Researcher: Which surface of the osmotically inducible protein OsmC does this antibody Fv cover?

Target: MPTRKANAQWNGDLENGNGTMKLESGSYKGEYSFASRFESGNGTNPEELIGAAHAGCYSMALSNELAQAGYDPKSVETEANVTFEVTDDGPAITKIKLITKANISDIDEDTFQQFANGAKDGCPVSKALSGTEILLDASLTG

Starting design: VH: QVQLQESGAELVRPGASVKLSCKASGYDFSFYNMNWVKQRPGQGLEWIGNISWLIDITNYNQKFKDKATLTVDKSSNTAYIQLSSPTSEDSAVYYCTRMGQYLDYWGQGTTLTVSA VL: DIQLTQSPALMSASPGEKVTMTCSASSSVRRFYWYQQKPRSSPKPWIYLASNLASGVPARFSGSGSGTSYSLTISSMEAEDAATYYCQQLKNGLATFGGGTKLELK

A model of the two together, with the target as the first chain:
Amino acid sequence: MPTRKANAQWNGDLENGNGTMKLESGSYKGEYSFASRFESGNGTNPEELIGAAHAGCYSMALSNELAQAGYDPKSVETEANVTFEVTDDGPAITKIKLITKANISDIDEDTFQQFANGAKDGCPVSKALSGTEILLDASLTG
Amino acid sequence: QVQLQESGAELVRPGASVKLSCKASGYDFSFYNMNWVKQRPGQGLEWIGNISWLIDITNYNQKFKDKATLTVDKSSNTAYIQLSSPTSEDSAVYYCTRMGQYLDYWGQGTTLTVSA
Amino acid sequence: DIQLTQSPALMSASPGEKVTMTCSASSSVRRFYWYQQKPRSSPKPWIYLASNLASGVPARFSGSGSGTSYSLTISSMEAEDAATYYCQQLKNGLATFGGGTKLELK
């Protein structure tokens, strides 16, 4: 299993500074700022990158588990809502809600929920983020 | 490099519970279900069940639901099948096999003999 | 549970003969496979997803079928093809093997 690298640079103070984040693969380089993280400004932020990583890991894990069991996962689409808030111990990412819509042939609701909840607990990014409250809203489409 | 190493041959008396093992190596176990297959001498293949390493979901052939229990030990990368109350009907070779695009790697098989 | 019925249970063929064996399912399957097994050996993957040859399988083998009816064909029998062939399906968490077709060299 390879080690993956990412880089970031921040210039200046918090409110007036700016920064960049980039992935080793070269597939993404984004700018971020006070406005993009704490307000509605353009750019990226650490929270949405965590969300993308979690949604990606979750969707892959769920789809693979279904396929190995002989279901036909046509698509698994996940939105991750990452909550940043100030707690008694300071600022923290406290909660991630995964909202998953899956298009799968011939699966009953109870079986689907068993797989969906298993993947929530089992996927590697969920394990890495075990200090947060992870919630799942999974539904079948079609 | 993928290897599935099964435990050695077992001779047990009827009713004496037995646990067979399958140690996996050479791949990432989290993404591949383990399957167990029974074959009596001169007979065909019977699927017993499978287990997910990642989410611990098990599926059983209805015939084996009260006979076999599948587990995994993630720390040792070992899958297990436990057979309860064995009878002479349980005398067979037991294979573990990994689900890739198909059942692509098979253990060498463990011979279980249940003697009266 | 989906039952798989292989036919014939036993057959023989001379070198060079075309061989066809069948596997029928009690209801529609999702994923379908064939395995070859020789005496005292673990089964070997042979054909996956009904028609794709597993690694190392000779081109004289082919698979076809859909729904409830599947077949394995050897275009020209060779001595090494004598073996037992099992079909297998996977759908909704459950797998089933057929009873096997034993192919002997005549």
């Amino acid at each position: 299993m390879p080690t993956r690298k990412a880089n970031a640079q921040w210039n200046g103070d918090l409110e007036n500074g700016n920064g960049t984040m980039k992935l080793e693969s070269g597939s993404y380089k984004g700018e971020y700022s006070f406005a993009s993280r704490f307000e509605s400004g353009n750019g990226t932020n650490p929270e949405e990158l965590i969300g993308a990583a979690h949604a990606g890991c979750y969707s892959m894990a769920l789809s693979n588990e279904l396929a190995q069991a002989g279901y036909d996962p046509k698509s698994v689409e996940t939105e991750a809502n990452v909550t940043f808030e100030v707690t008694d111990d300071g600022p923290a990412i406290t909660k991630i809600k995964l909202i998953t819509k899956a298009n799968i042939s011939d699966i009953d609701e109870d079986t689907f929920q068993q797989f969906a909840n298993g993947a929530k607990d089992g996927c590697p990014v969920s394990k890495a983020l075990s200090g947060t409250e992870i919630l799942l809203d999974a539904s079948l489409t079609g | 490099q993928v290897q599935l190493q099964e435990s050695g041959a077992e001779l047990v008396r009827p009713g004496a519970s037995v646990k067979l093992s399958c140690k996996a190596s050479g791949y990432d176990f989290s993404f591949y279900n383990m399957n167990w297959v029974k074959q009596r001498p001169g007979q065909g293949l019977e699927w017993i069940g499978n287990i997910s390493w990642l989410i611990d979901i098990t599926n059983y052939n209805q015939k084996f639901k009260d006979k076999a229990t599948l587990t995994v030990d993630k720390s040792s990368n070992t899958a297990y099948i436990q057979l309860s109350s064995p009878t002479s009907e349980d005398s067979a070779v037991y294979y573990c096999t990994r689900m890739g695009q198909y059942l692509d790697y098979w253990g060498q098989g463990t011979t279980l003999t249940v003697s009266a | 549970d989906i039952q798989l019925t292989q036919s014939p249970a036993l057959m023989s063929a001379s070198p060079g003969e075309k061989v066809t064996m069948t596997c029928s399912a009690s209801s529609s399957v999702r994923r379908f496979y064939w395995y070859q097994q020789k005496p005292r050996s673990s089964p070997k993957p042979w054909i996956y997803l009904a028609s794709n040859l597993a690694s190392g399988v000779p081109a004289r083998f082919s698979g076809s079928g859909s729904g409830t009816s599947y077949s394995l064909t050897i275009s020209s029998m060779e001595a090494e093809d004598a073996a037992t062939y099992y079909c297998q399906q996977l759908k909704n968490g459950l797998a089933t093997f057929g009873g096997g077709t034993k192919l002997e060299l005549k």

Modeller: It covers the target helix carrying N64, E65, Q68 and A69, the following G70 to D72 loop, nearby D106, and a helical patch around F115. The structures and binding effects, however believable, are computed and not measured. HC and LC mark the binder's heavy and light chains, each numbered sequentially.

Researcher: What does HC S52G/L54F/I55L/I57N do in CDR-H2?

Modeller: Computed binding goes down sharply. In the starting design, HC S52 hydrogen-bonds to target E65, while the other three pack across E65 and the F115 patch. The mutant has no reliable pose, so the loss cannot be assigned to one change.

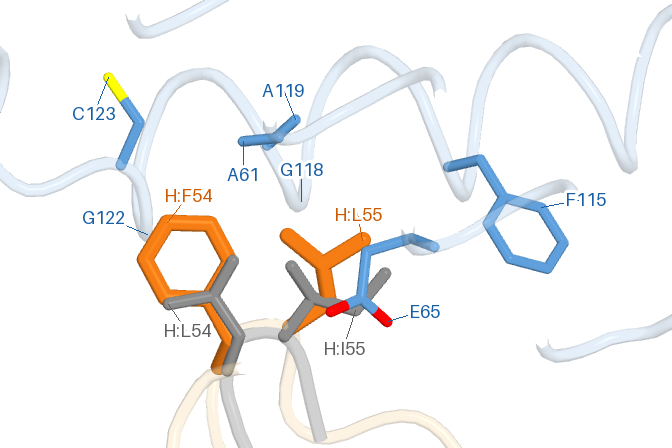
HC I55L/L54F is laid onto the earlier pose near target E65, F115 and G122, with old side chains gray, new ones orange and target residues blue. Here and below, any dashes link polar atoms that lie close in one sampled model; the text counts only contacts that most of the models share.

Researcher: And HC S52T alone?

Modeller: That sends computed binding far down, with no dependable pose. Threonine keeps a hydroxyl like the one that bonds to target E65 but adds a methyl group, which may crowd the site or misdirect that hydroxyl.

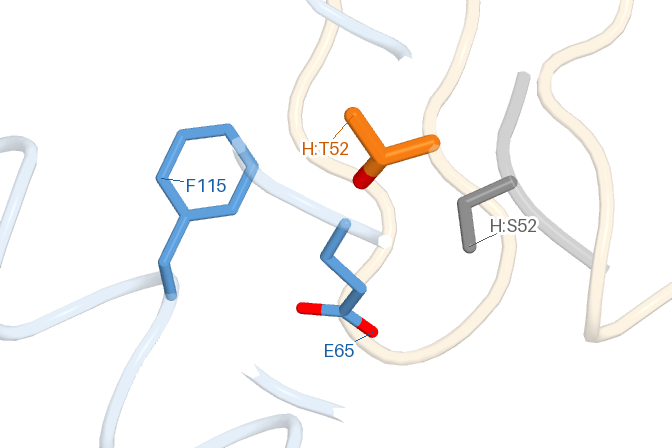
HC S52T is shown with target E65 and F115.

Researcher: How about HC N33T with LC R31H/G93M/A95L?

Modeller: Computed binding holds about level, so the incumbent, the best design so far, stays. HC T33 keeps a backbone bond to target Q68 but loses the side-chain bond and packing. LC H31 bonds to target G70 and D72 instead of Y71, LC M93 adds packing against A69 and F115, and LC L95 makes no lasting contact. Gains and losses may cancel.

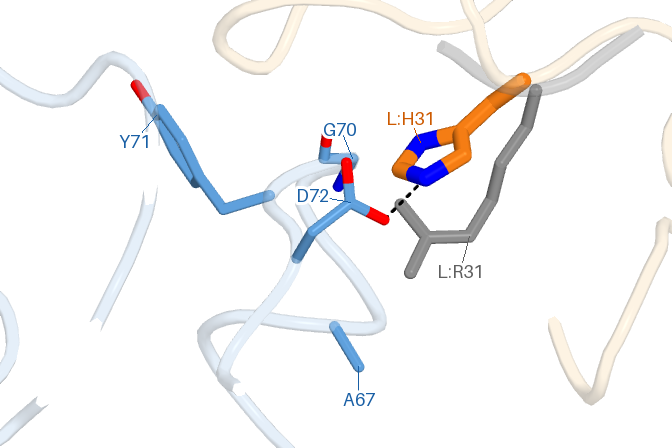
LC R31H is shown with target G70, Y71 and D72.

Researcher: What follows from HC F31D/Y32M with LC N92V/G93S?

Modeller: Computed binding goes down a long way. In the incumbent, the HC F31 backbone bonds to target N64 and Q68, while LC N92 and LC G93 bond to target A69 through Y71 and D106. Valine cannot replace asparagine's side-chain hydrogen bond, but without a trustworthy pose that is only one possible cause.

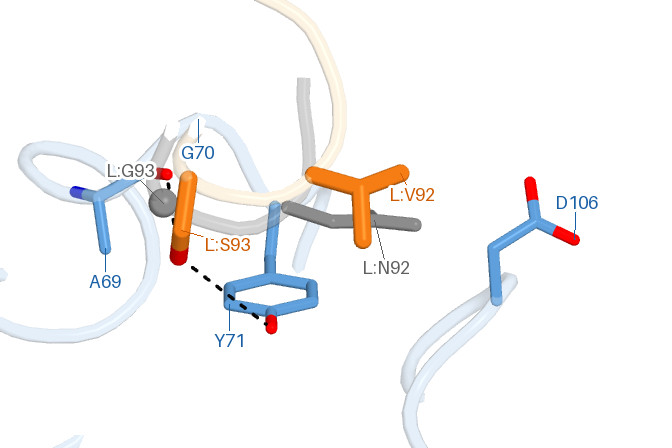
LC N92V/G93S is shown with target A69, G70, Y71 and D106.

Researcher: What about LC L90Y in CDR-L3?

Modeller: Computed binding goes up, and this mutant becomes the incumbent. Leucine rests against target A69 and G70. Tyrosine keeps those contacts, extends to Q68 and hydrogen-bonds to its backbone. HC N33 and HC M99 also gain bonds to target Q68, although LC R30 stops packing against Y71. A ring tipped with a hydroxyl seems to suit this helix end, where backbone groups are accessible.

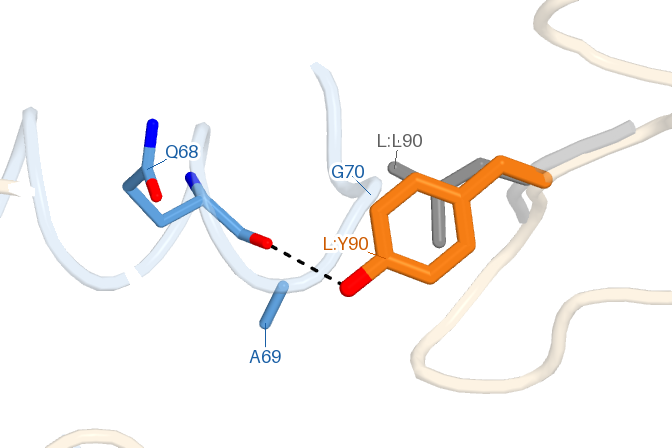
LC L90Y is shown with target Q68, A69 and G70.

Researcher: How does HC D28G/L54D with LC R31K/N92V fare?

Modeller: It takes computed binding steeply down, and no convincing pose emerges. HC L54 packs against target E65 and G122, so aspartate there might be repelled by E65. LC N92V also removes an amide that bonds to target D106. Neither effect is isolated.

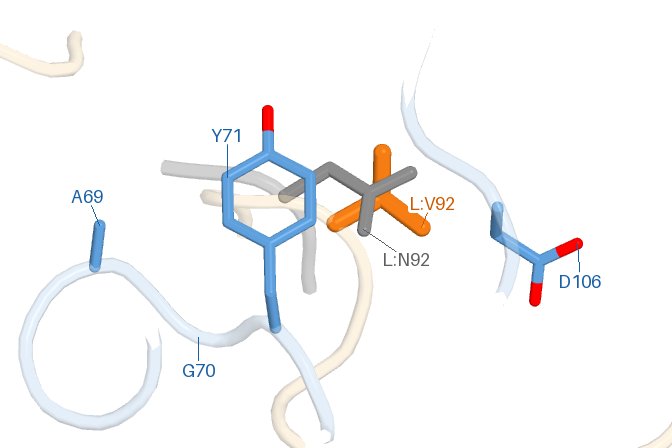
LC N92V is shown with target G70, Y71 and D106.

Researcher: And HC D28G/F31I/I55R with LC R30Q?

Modeller: Computed binding goes down heavily. The changes put a charge where HC I55 lies against target F115 and G118, and remove the charge that LC R30 pairs with target D106. Either could hurt, but the mutant's pose is too uncertain to tell.

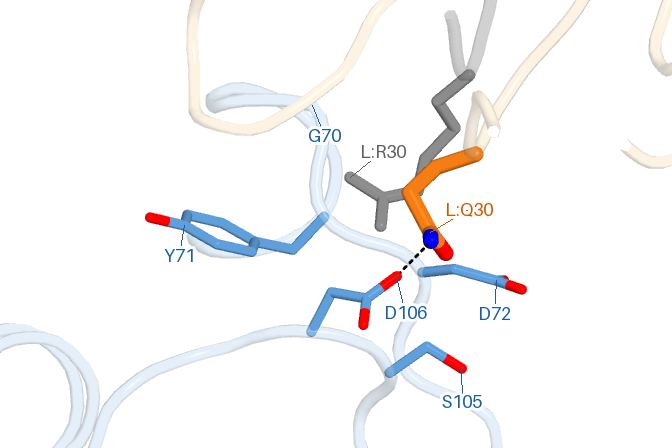
LC R30Q is shown with target G70, D72 and D106.

Researcher: What happens with HC N50D/S52A and LC R30Q/N92K?

Modeller: Computed binding goes far down here too. The mutant gives up the HC S52 hydroxyl that bonds to target E65 and both LC side chains that engage target D106. With no settled pose, their shares of the loss are unknown.

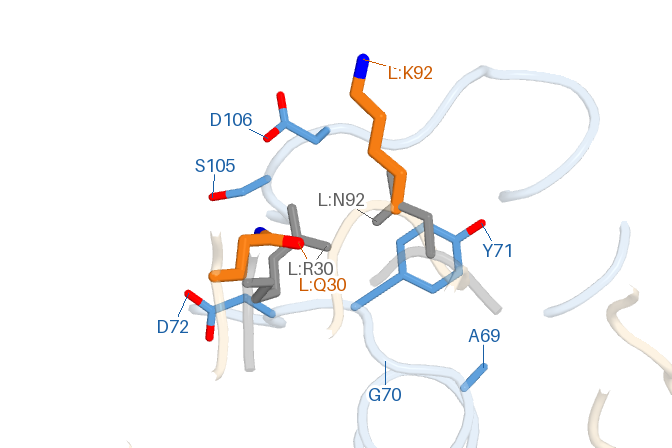
LC N92K/R30Q is shown with target G70, Y71, D72 and D106.

Researcher: What about HC F31Y/I57T with LC R31F/N92S?

Modeller: Computed binding goes down. HC Y31 keeps the backbone bond to target N64, but the smaller HC T57 touches F115 without reaching Q114. LC F31 packs along the target loop, giving up arginine's bonds to the A67 and Y71 backbones. LC S92 keeps the bond to the target D106 backbone but loses the one to its side chain. These losses may add up.

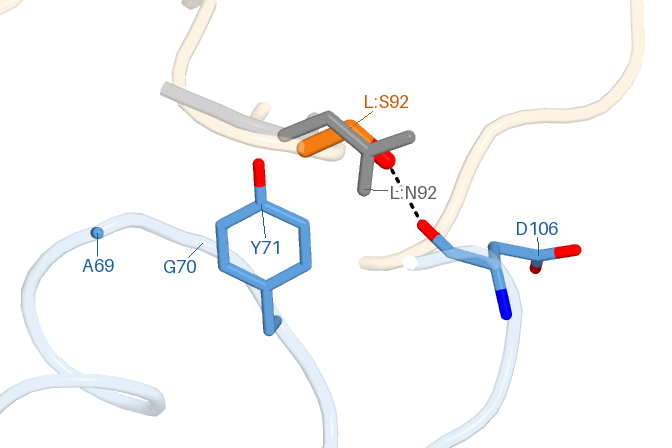
LC N92S is shown with target G70, Y71 and D106.

Researcher: How does HC D28F/F29I/S30F/F31H in CDR-H1 do?

Modeller: Up goes computed binding, making this the incumbent, with LC L90Y retained. HC F28 packs against target M1, which aspartate only grazes. HC I29 has no steady contact, HC F30 only brushes target N64 and E65, and HC H31 keeps the backbone bond to N64. The nonpolar contact with methionine is a plausible contributor, but the credit belongs to the four changes together.

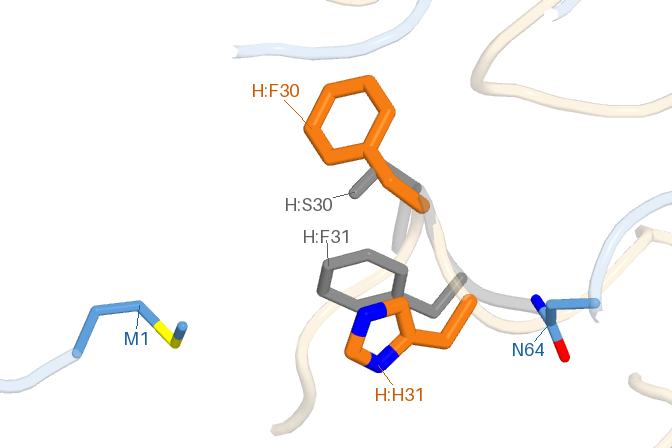
HC F31H/S30F is shown with target M1 and N64.

Researcher: And HC G100S in CDR-H3?

Modeller: Computed binding is essentially unchanged, and the change is not kept. Both residues merely skim target Q68, so the added hydroxyl appears to find no useful partner.

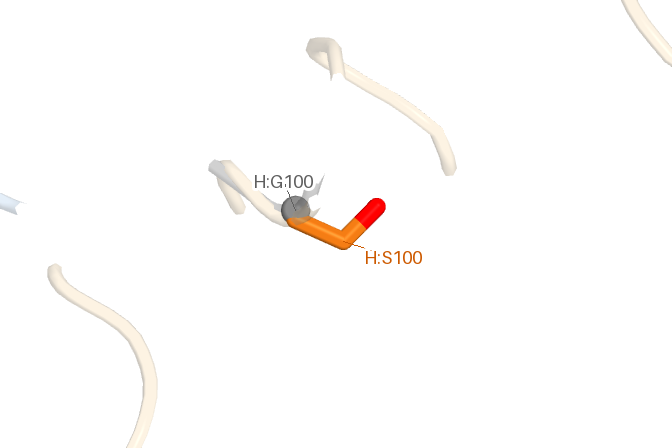
HC G100S is shown with no target residue close enough to draw.

Researcher: What does HC S52N do?

Modeller: Computed binding goes down sharply. Asparagine hydrogen-bonds to target E65 as serine does, so the contacts do not explain the drop. As with threonine, extra bulk may fit poorly.

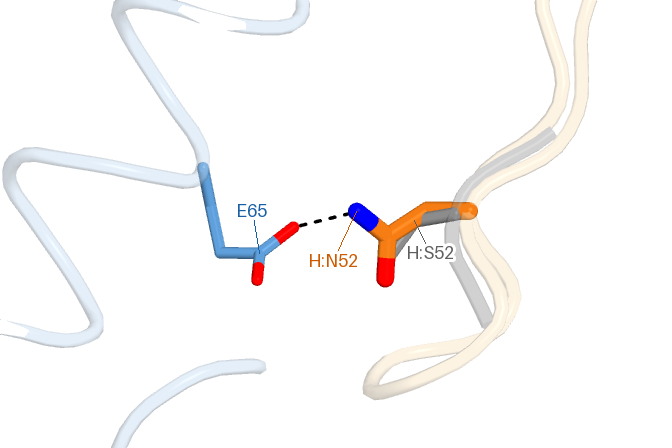
HC S52N is shown with target E65.

Researcher: And HC S52R?

Modeller: Again computed binding goes far down. Arginine replaces the hydrogen bond with a salt bridge to target E65 and packs against F115, but HC N33 loses its packing on target Q68, and LC R30 its packing on target D72. The long side chain may unsettle the wider interface despite its complementary charge.

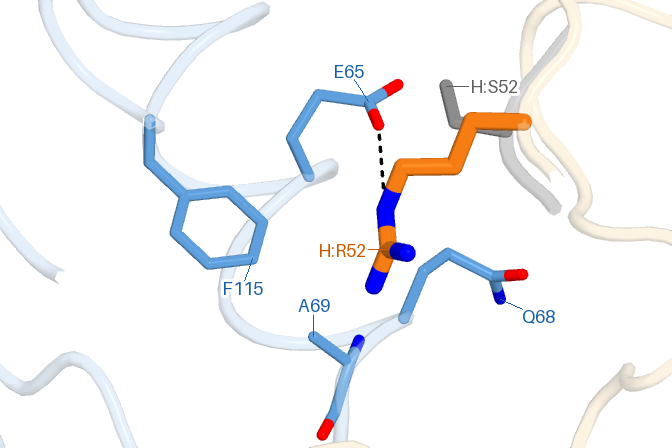
HC S52R is shown with target E65, Q68 and F115.

Researcher: How about HC L54R/I55G with LC Y90W/N92D?

Modeller: Computed binding goes down by a wide margin. HC R54 pairs with target E65 but approaches the positive K127, and HC G55 loses all of isoleucine's packing. LC W90 retains only the contact with target G70, while LC D92 loses asparagine's bonds and sits near the negative D106. New bonds form elsewhere, but HC S52 lets go of target E65. Repulsion and lost packing probably both contribute.

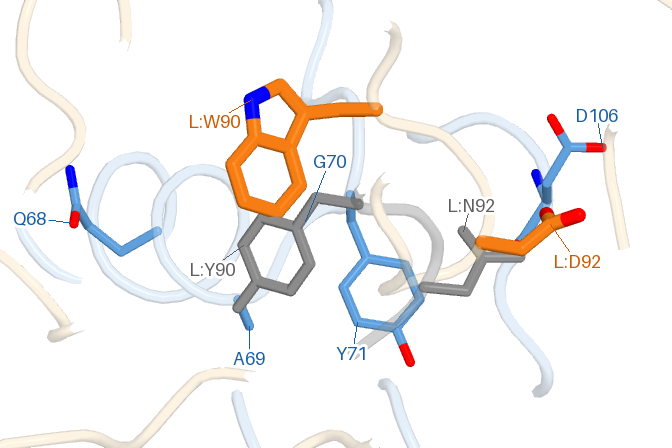
LC N92D/Y90W is shown with target Q68, G70 and D106.

Researcher: What comes of HC I57L?

Modeller: Computed binding stays about the same, and the incumbent stands. Leucine covers target Q114 and F115 as isoleucine does, suggesting that either nonpolar shape fits.

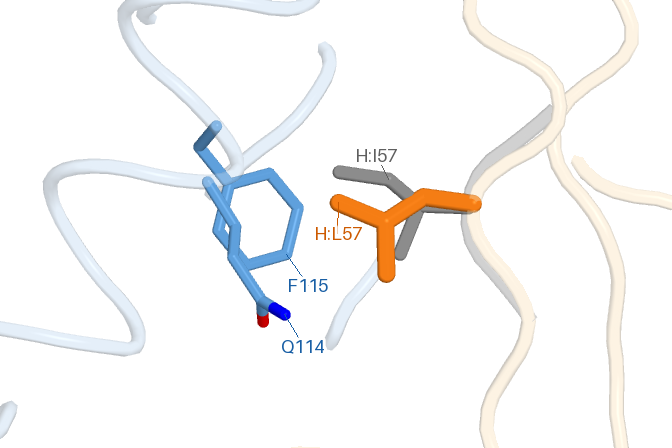
HC I57L is shown with target Q114 and F115.

Researcher: And HC N50H?

Modeller: It leaves computed binding roughly level and is not carried forward. Asparagine grazes target Q68, whereas histidine packs against A69, apparently to little benefit.

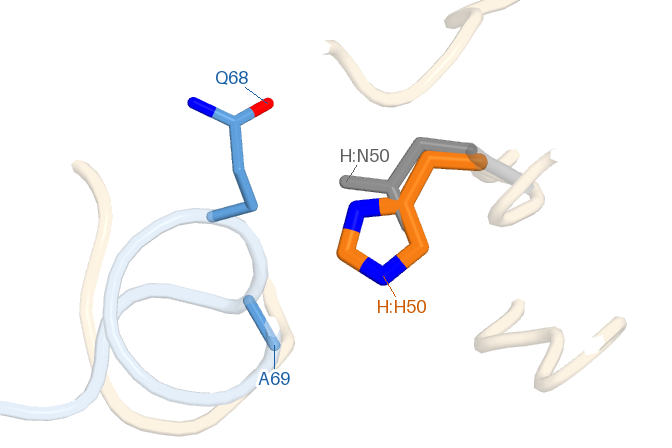
HC N50H is shown with target Q68 and A69.

Researcher: Which design is best overall?

Modeller: The one combining LC L90Y with HC D28F/F29I/S30F/F31H. Its computed binding is far above that of the start, and its interface is predicted with confidence.

Final design: VH: QVQLQESGAELVRPGASVKLSCKASGYFIFHYNMNWVKQRPGQGLEWIGNISWLIDITNYNQKFKDKATLTVDKSSNTAYIQLSSPTSEDSAVYYCTRMGQYLDYWGQGTTLTVSA VL: DIQLTQSPALMSASPGEKVTMTCSASSSVRRFYWYQQKPRSSPKPWIYLASNLASGVPARFSGSGSGTSYSLTISSMEAEDAATYYCQQYKNGLATFGGGTKLELK

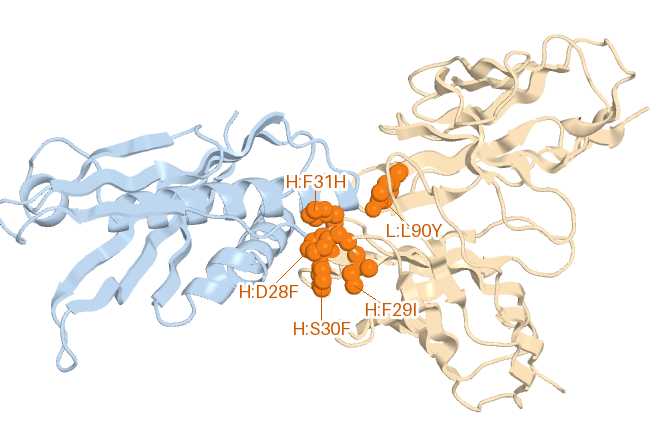
The whole final complex is shown with the target pale blue, the binder pale orange and side chains that differ from the start as orange spheres.

Researcher: So what does this target want from a binder?

Modeller: The predictions favor hydrogen bonds around the helix end, flanked by nonpolar packing. Single changes give the clearest support to tyrosine at LC 90, against target Q68 to G70, and a small serine at HC 52, bonded to target E65. HC N33 and HC M99 also hold target Q68, and HC 57 accepts isoleucine or leucine against F115.

Grouped changes point less certainly to aliphatic side chains at HC 54 and HC 55, the revised CDR-H1 with HC F28 against target M1, a hydrogen-bonding side chain at LC 31, and LC R30 and LC N92 facing target D106. The predictions argue against anything bulkier than serine at HC 52 and, more tentatively, against charges at HC 54 or HC 55 and an acidic side chain beside target D106.